The target is a catechol 2,3-dioxygenase-like lactoylglutathione lyase family enzyme.

Target sequence: MKLDAISIITADMPAAVRFYSALGLQLLSGGPDAPHTEFSSGGIRVLLDTEEVVLGIDPEWTRPSGGQAMSLAFDCSSPAAVDSTFAQLTSPGTEGGPIAGVANEPWDAFWGQRYAVITDPDGNTVDLFAALDQQPADG

Starting minibinder sequence: SIGRLSPAEIFRIYNRVLERNAERWARSGRSQPELVQEAMELLFQEVRREAGSEGEDEEADLRAFKAFAGRNATRIMRRTLRALREARRRLAQ

A model of the two together, with the target as the first chain:
Amino acid sequence: MKLDAISIITADMPAAVRFYSALGLQLLSGGPDAPHTEFSSGGIRVLLDTEEVVLGIDPEWTRPSGGQAMSLAFDCSSPAAVDSTFAQLTSPGTEGGPIAGVANEPWDAFWGQRYAVITDPDGNTVDLFAALDQQPADG
Amino acid sequence: SIGRLSPAEIFRIYNRVLERNAERWARSGRSQPELVQEAMELLFQEVRREAGSEGEDEEADLRAFKAFAGRNATRIMRRTLRALREARRRLAQ
């Protein structure tokens, strides 16, 4: 059994597409104007549906509140990529300001990772991390 | 060794650390990475005390604790940030 997909309901498809594109996920279908968008992340699909799509299936759906039941964590592969991804997502930018909220700026966590915590355009928590560089072998 | 404690027990200890300190941290004006670092230092000391391993190899316990924290980083960060957010909200009222 393999995890095939994670589904996210978004109130702002253009912002969500920018967010997940900036994480380096491969766009498979859809886009900022589509009611449904799909990304690939290492063999797992990240699916985005607009609130309108969800309400068309379940008219009684309401956005959950009171806390986040799930979160995502992305291995950025390098400390530099943690910092550059964080900066790209949290900078004001020319396209209407930052698309991510800041929960924790990048730092060197004592457990051996460069680590940051942000929120996507719908308020979902996303962790960005990478192993801190190992000392290269010189000999 | 701290391996005597389950993850659930470690997180119960962390809840107490957060309860004792979140308001002081919220007042401090320190950066959130600095606060997370202190929270983890306090947690490590409490975990060693609860495990009864203070007279044992601290270096081995620290390695095990770092491995635990790395495996549970998202859960640790979520609890820490929620506790700080709630403490800041209470101070603003």
């Amino acid at each position: 059994m393999k995890l095939d997909a994670i589904s996210i309901i978004t109130a702002d498809m253009p912002a969500a597409v920018r967010f997940y594109s900036a994480l380096g996920l491969q766009l498979l279908s859809g886009g900022p104007d589509a009611p449904h968008t799909e990304f690939s992340s290492g063999g797992i699909r990240v699916l985005l549906d607009t609130e309108e799509v969800v309400l068309g299936i379940d008219p009684e759906w309401t956005r959950p509140s009171g806390g986040q039941a799930m979160s995502l964590a992305f291995d950025c592969s390098s400390p530099a990529a943690v910092d550059s991804t964080f900066a790209q997502l949290t900078s004001p930018g020319t396209e209407g300001g930052p698309i991510a909220g800041v929960a924790n700026e990048p730092w060197d966590a004592f457990w051996g990772q460069r680590y940051a915590v942000i929120t996507d355009p719908d308020g979902n928590t996303v962790d960005l991390f990478a192993a801190l560089d190992q000392q290269p072998a010189d000999g | 060794s701290i391996g005597r404690l389950s993850p659930a027990e470690i997180f119960r200890i962390y809840n107490r650390v957060l309860e004792r300190n979140a308001e002081r941290w919220a007042r401090s004006g320190r950066s959130q990475p600095e606060l997370v670092q202190e929270a983890m230092e306090l947690l490590f000391q409490e975990v060693r005390r609860e495990a009864g391993s203070e007279g044992e190899d601290e270096e081995a316990d620290l390695r095990a604790f770092k491995a635990f924290a790395g495996r549970n980083a998202t859960r640790i960060m979520r609890r820490t940030l929620r506790a700080l957010r709630e403490a800041r909200r209470r101070l603003a009222q």

Every structure and binding change here is a computational prediction, not a laboratory measurement.

## Trial 1: P33Y and A69Y

Binder Pro33, in helix 2, rests against target Trp107, and binder Ala69, in helix 3, against target Trp111. Judge the P33Y/A69Y variant: does predicted binding drop?

Result: Yes, it drops. The binder cannot be placed reliably. Tyrosine may be too bulky at either site, or both.

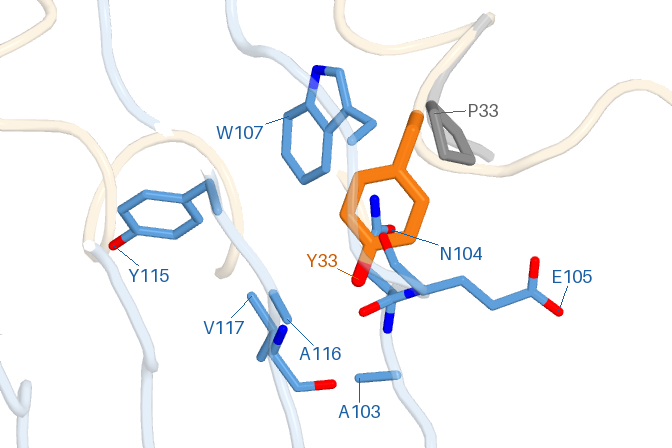
P33Y overlaid on the parent's pose, with the old side chain gray, the new one orange and target residues, including Trp107, blue. Here and below, any dashes link polar atoms that lie close in one sampled model; only those that persist from model to model count as bonds in the text.

## Trial 2: A73L and T74F

In helix 3, binder Ala73 touches target Trp111 and Tyr115, while binder Thr74 meets target Asp127. What are A73L and T74F likely to do to binding?

Result: Likely diminish it. No dependable pose emerges, so crowding is only a guess.

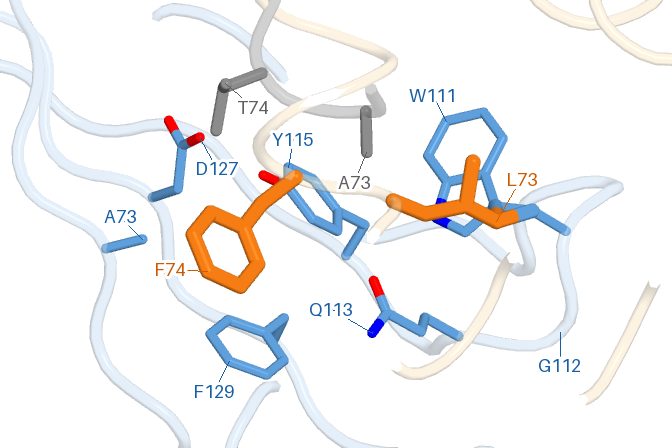
A73L and T74F with target Trp111, Tyr115 and Asp127.

## Trial 3: Q37M and A73F

Binder Gln37, in helix 2, lies against target Phe110, and binder Ala73 against target Trp111 and Tyr115. Do Q37M and A73F reduce predicted affinity?

Result: Yes, it seems to decrease. The bound arrangement is uncertain, and neither edit can be singled out.

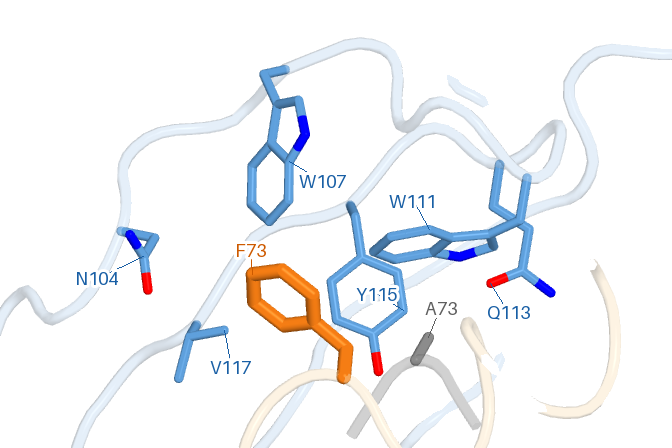
A73F with target Trp107, Trp111 and Tyr115.

## Trial 4: R78S

Binder Arg78, in helix 3, grazes target Gln68, Ala69 and Ser71. True or false: the R78S variant is predicted to bind less tightly than the parent sequence.

Result: False; modelled binding is roughly equal, and the edit is not kept. Serine makes no lasting contact, suggesting that the arginine contributes little.

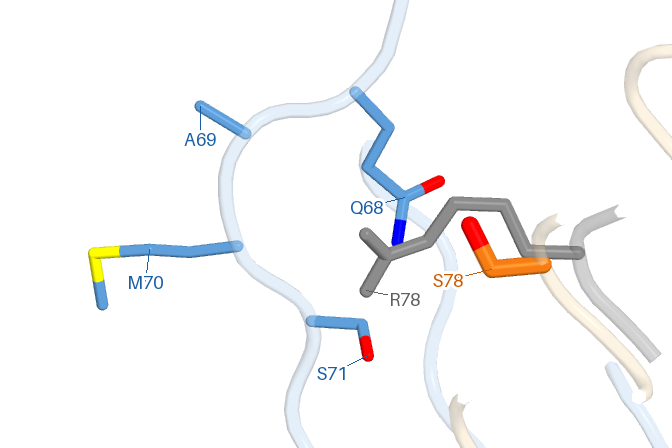
R78S with target Gln68, Ala69 and Ser71.

## Trial 5: A69Q

Binder Ala69 sits against target Trp111. Is A69Q a gain-of-affinity substitution?

Result: No, it reduces predicted affinity. There is no trustworthy pose to inspect, but a longer, polar side chain may fit poorly beside the tryptophan ring.

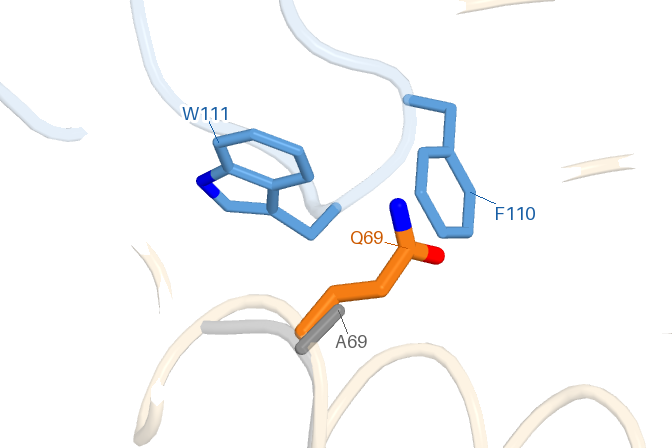
A69Q overlaid on the parent's pose, with target Phe110 and Trp111.

## Trial 6: P33G

The ring of binder Pro33 leans on target Trp107. Judge the P33G variant: does predicted binding drop?

Result: No, it holds steady, and the start remains the parent sequence. Glycine only brushes target Asn104 and Trp107, and binder Gln32 loses its hydrogen bond to Asn104. The proline ring appears dispensable.

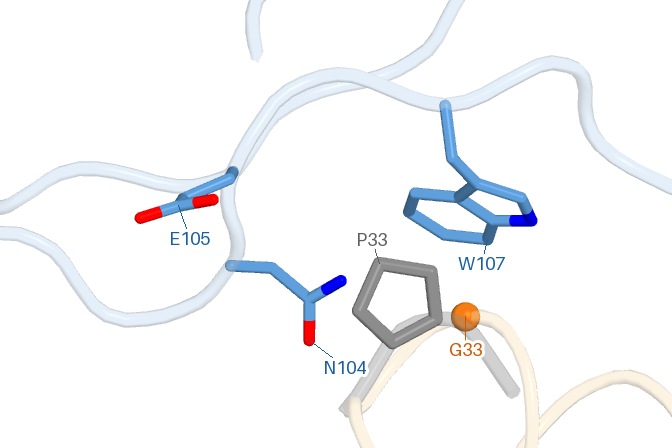
P33G with target Asn104, Glu105 and Trp107.

## Trial 7: Q37N and G70R

Binder Gln37 contacts target Phe110, while binder Gly70, in helix 3, hardly reaches target Trp111. What are Q37N and G70R likely to do to binding?

Result: Likely enhance it greatly, and both edits enter the parent sequence. Asn37 hydrogen-bonds to target Trp107 and the backbone of Asp108 and Phe110, and nestles against Ala109 and Phe110. Arg70 hydrogen-bonds to the backbone of target Trp111 and lies along Trp111 and Gln113. Binder Glu41 and Met77 gain contacts with target Phe110 and Trp111, respectively. The new hydrogen bonds probably anchor both helices around these aromatic rings, though each edit's share is unknown.

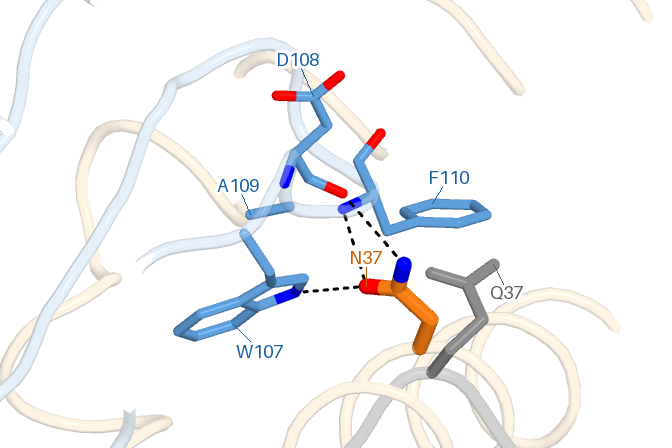
Q37N with target Trp107, Asp108, Ala109 and Phe110.

## Trial 8: T74P

Binder Thr74 touches target Asp127. Does T74P reduce predicted affinity?

Result: No, it seems to increase, and the edit is carried forward. Pro74 only skims target Ala73, Tyr115 and Asp127, so the contacts do not explain the gain.

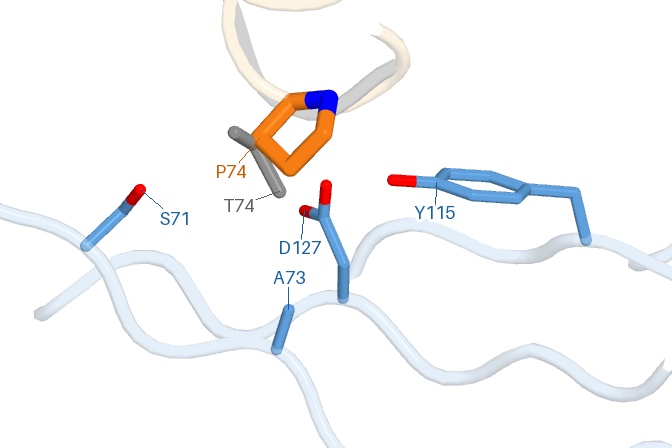
T74P with target Ala73, Tyr115 and Asp127.

## Trial 9: P33G in a different background

Binder Pro33 still rests on target Trp107, but the parent sequence now carries Asn37, Arg70 and Pro74. True or false: the P33G variant is predicted to bind less tightly than this parent.

Result: False; it is predicted to bind more tightly and becomes the parent sequence. The Gly33 backbone now hydrogen-bonds to target Trp107. Perhaps Asn37, a helical turn away, helps position that ring. An edit that is neutral in one background can help in another.

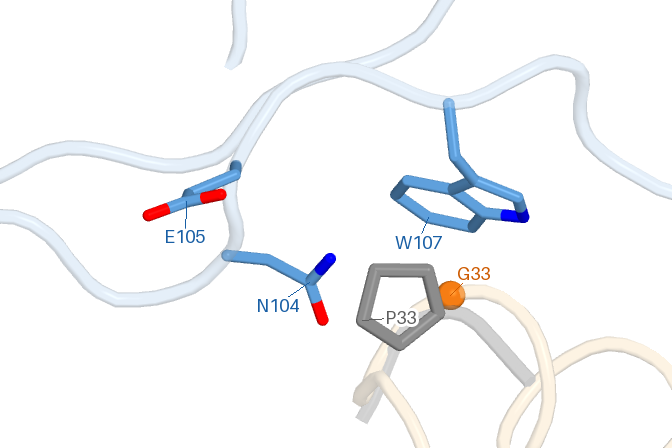
P33G with target Asn104 and Trp107.

## Trial 10: N37L

Binder Asn37 hydrogen-bonds to target Trp107, Asp108 and Phe110. Is N37L a gain-of-affinity substitution?

Result: No, it sharply reduces predicted affinity. Leucine makes only glancing contact with target Trp107 and Phe110. Among other shifts, binder Gly33 loses its hydrogen bond and binder Met40 leaves target Trp111. Leucine is close to asparagine in size, but its side chain cannot hydrogen-bond, which likely explains the loss.

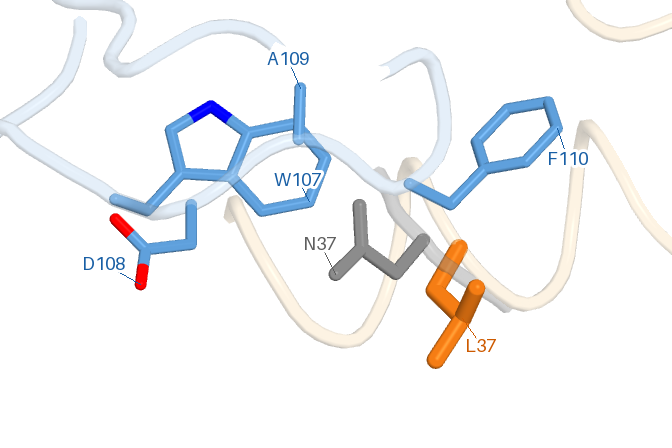
N37L with target Trp107, Asp108 and Phe110.

## Trial 11: Q32R and R70H

Binder Gln32, in helix 2, hydrogen-bonds to target Asn104 and the Ala103 backbone; binder Arg70 bonds to the backbone of target Trp111. Judge the Q32R/R70H variant: does predicted binding drop?

Result: Yes, it drops. Arg32 keeps the bond to Ala103 but not to Asn104. His70 bonds to target Gln113 instead of Trp111, and binder Lys66 loses touch with Trp111. Either missing hydrogen bond could matter.

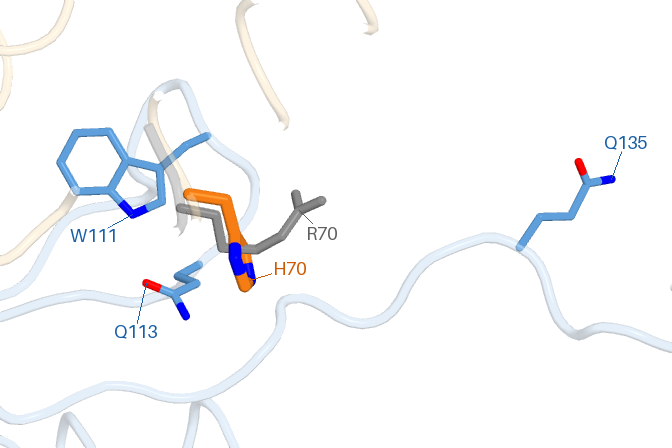
R70H with target Trp111 and Gln113.

## Trial 12: G33I and A73T

Binder Gly33 bonds through its backbone to target Trp107, and binder Ala73 abuts target Trp111 and Tyr115. What are G33I and A73T likely to do to binding?

Result: Likely diminish it severely. The variant has no reliable docked position. Both new side chains branch close to the backbone and may crowd the target's rings.

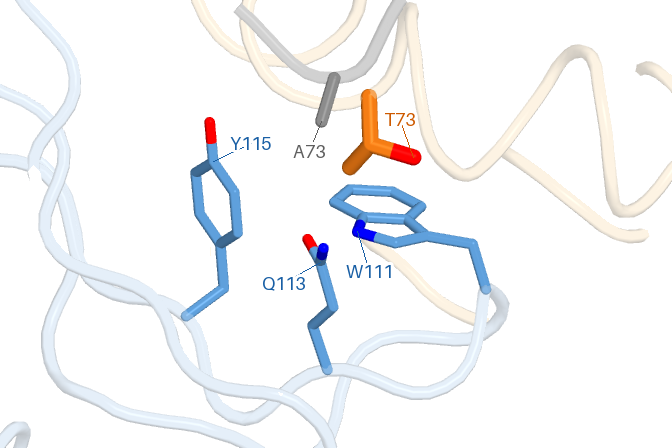
A73T overlaid on the parent's pose, with target Trp111, Gln113 and Tyr115.

## Trial 13: A69I and A73R

Binder Ala69 and Ala73 both touch target Trp111, and the latter also meets Tyr115. Do A69I and A73R reduce predicted affinity?

Result: Yes, it seems to decrease steeply. Ile69 still contacts Trp111, while Arg73 hydrogen-bonds to target Gln113 and lies against Tyr115 and Phe129. However, binder Met77 loses target Trp111 and Tyr115, and binder Leu81 loses target Ala103. The added bulk may lever part of helix 3 away.

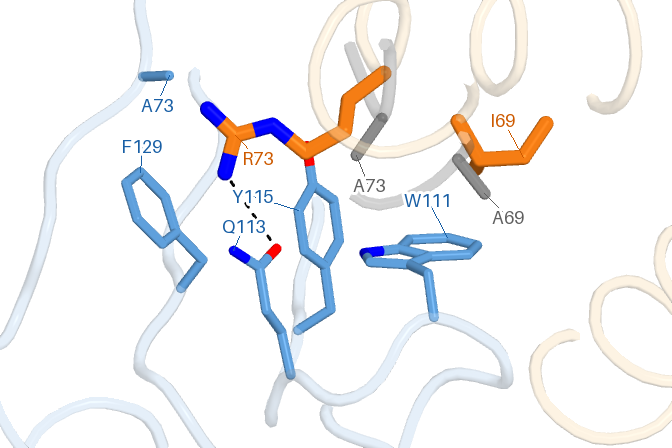
A69I and A73R with target Trp111, Gln113, Tyr115 and Phe129.

## Trial 14: Q32Y and E41I

In helix 2, binder Gln32 hydrogen-bonds to target Ala103 and Asn104, and binder Glu41 touches target Phe110. True or false: the Q32Y/E41I variant is predicted to bind less tightly than the parent sequence.

Result: True, modelled binding is weaker. Ile41 keeps the Phe110 contact, but Tyr32 scarcely reaches Ala103 and Asn104. The lost hydrogen bonds are a plausible cause, although neither edit is tested alone.

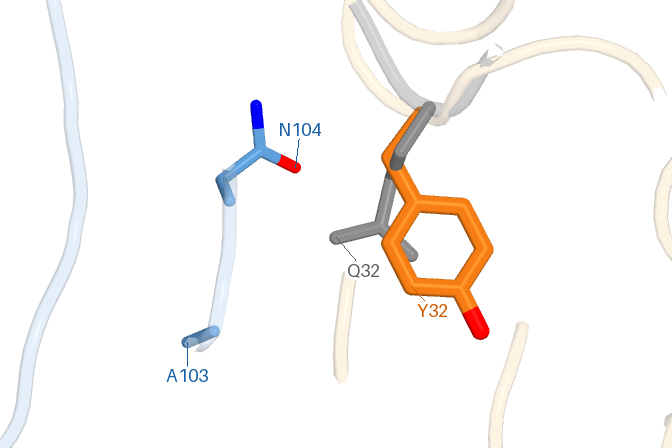
Q32Y with target Ala103 and Asn104.

## Trial 15: G33Q and N37E

Binder Gly33 and Asn37 both hydrogen-bond to target Trp107, and Asn37 also to the target backbone at Asp108 and Phe110. Is G33Q/N37E a gain-of-affinity pair?

Result: No, it greatly reduces predicted affinity. Gln33 bonds to the backbone of target Glu105 instead of to Trp107. Glu37 keeps the Trp107 and Phe110 bonds but loses Asp108, perhaps because a carboxylate cannot donate a hydrogen bond to a backbone carbonyl. Binder Glu41 and Met77 also lose contacts. Either edit may be responsible.

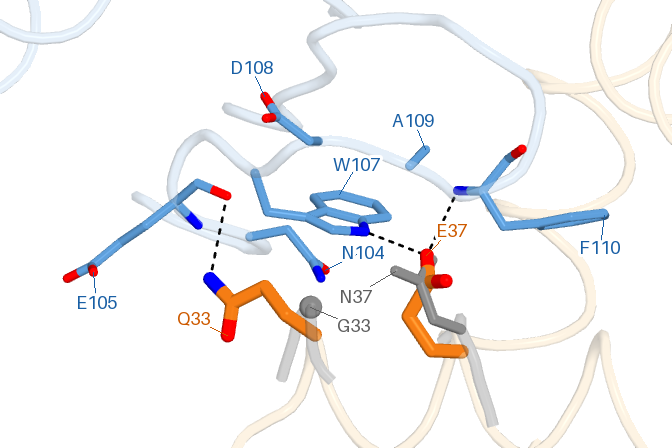
G33Q and N37E with target Glu105, Trp107, Asp108 and Phe110.

## Trial 16: Q45R

Binder Gln45, in helix 2, has no consistent contact with the target. Judge the Q45R variant: does predicted binding drop?

Result: No, it holds steady, and the parent sequence stays unchanged. Arginine finds no stable partner either, presumably because this position lies outside the interface.

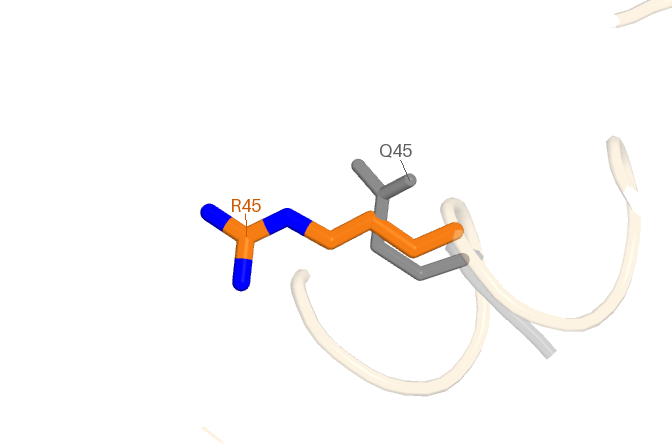
Q45R, with no target residue near enough to draw.

## What does this target want?

The best design carries P33G, Q37N, G70R and T74P, and is predicted to bind far better than the start.

Final sequence: SIGRLSPAEIFRIYNRVLERNAERWARSGRSQGELVNEAMELLFQEVRREAGSEGEDEEADLRAFKAFARRNAPRIMRRTLRALREARRRLAQ

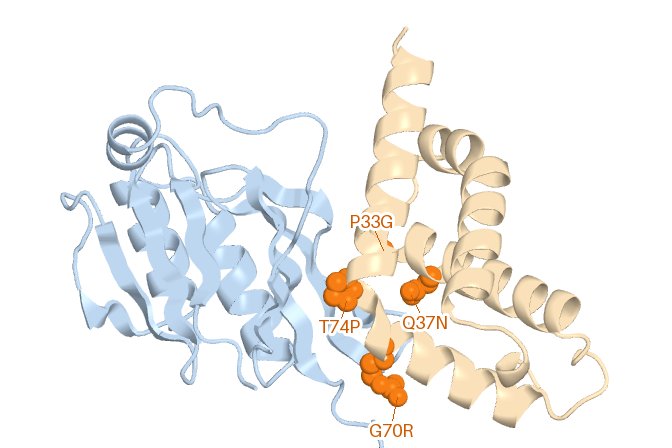
The final complex, with the target pale blue, the binder pale orange and side chains that differ from the start as orange spheres.

The predictions favor a binder that covers target Trp107, Phe110, Trp111 and Tyr115 with nonpolar side chains, here Val36, Met40, Leu62, Phe65 and Met77. Binder Leu81 extends that surface to target Ala103 and Val117.

Around those rings, they favor well-placed hydrogen bonds. Binder Asn37 has the clearest support, while the case for Gln32 and Arg70 rests on paired edits. They also favor compact binder residues: alanine at 69 and 73, proline at 74 and, with the other retained edits present, glycine at 33.

The changes to avoid, by these predictions, are replacing the amide at binder position 37 with a nonpolar group and enlarging position 69. Larger residues at 33 and 73 look unfavorable too, although each is tested only alongside another edit.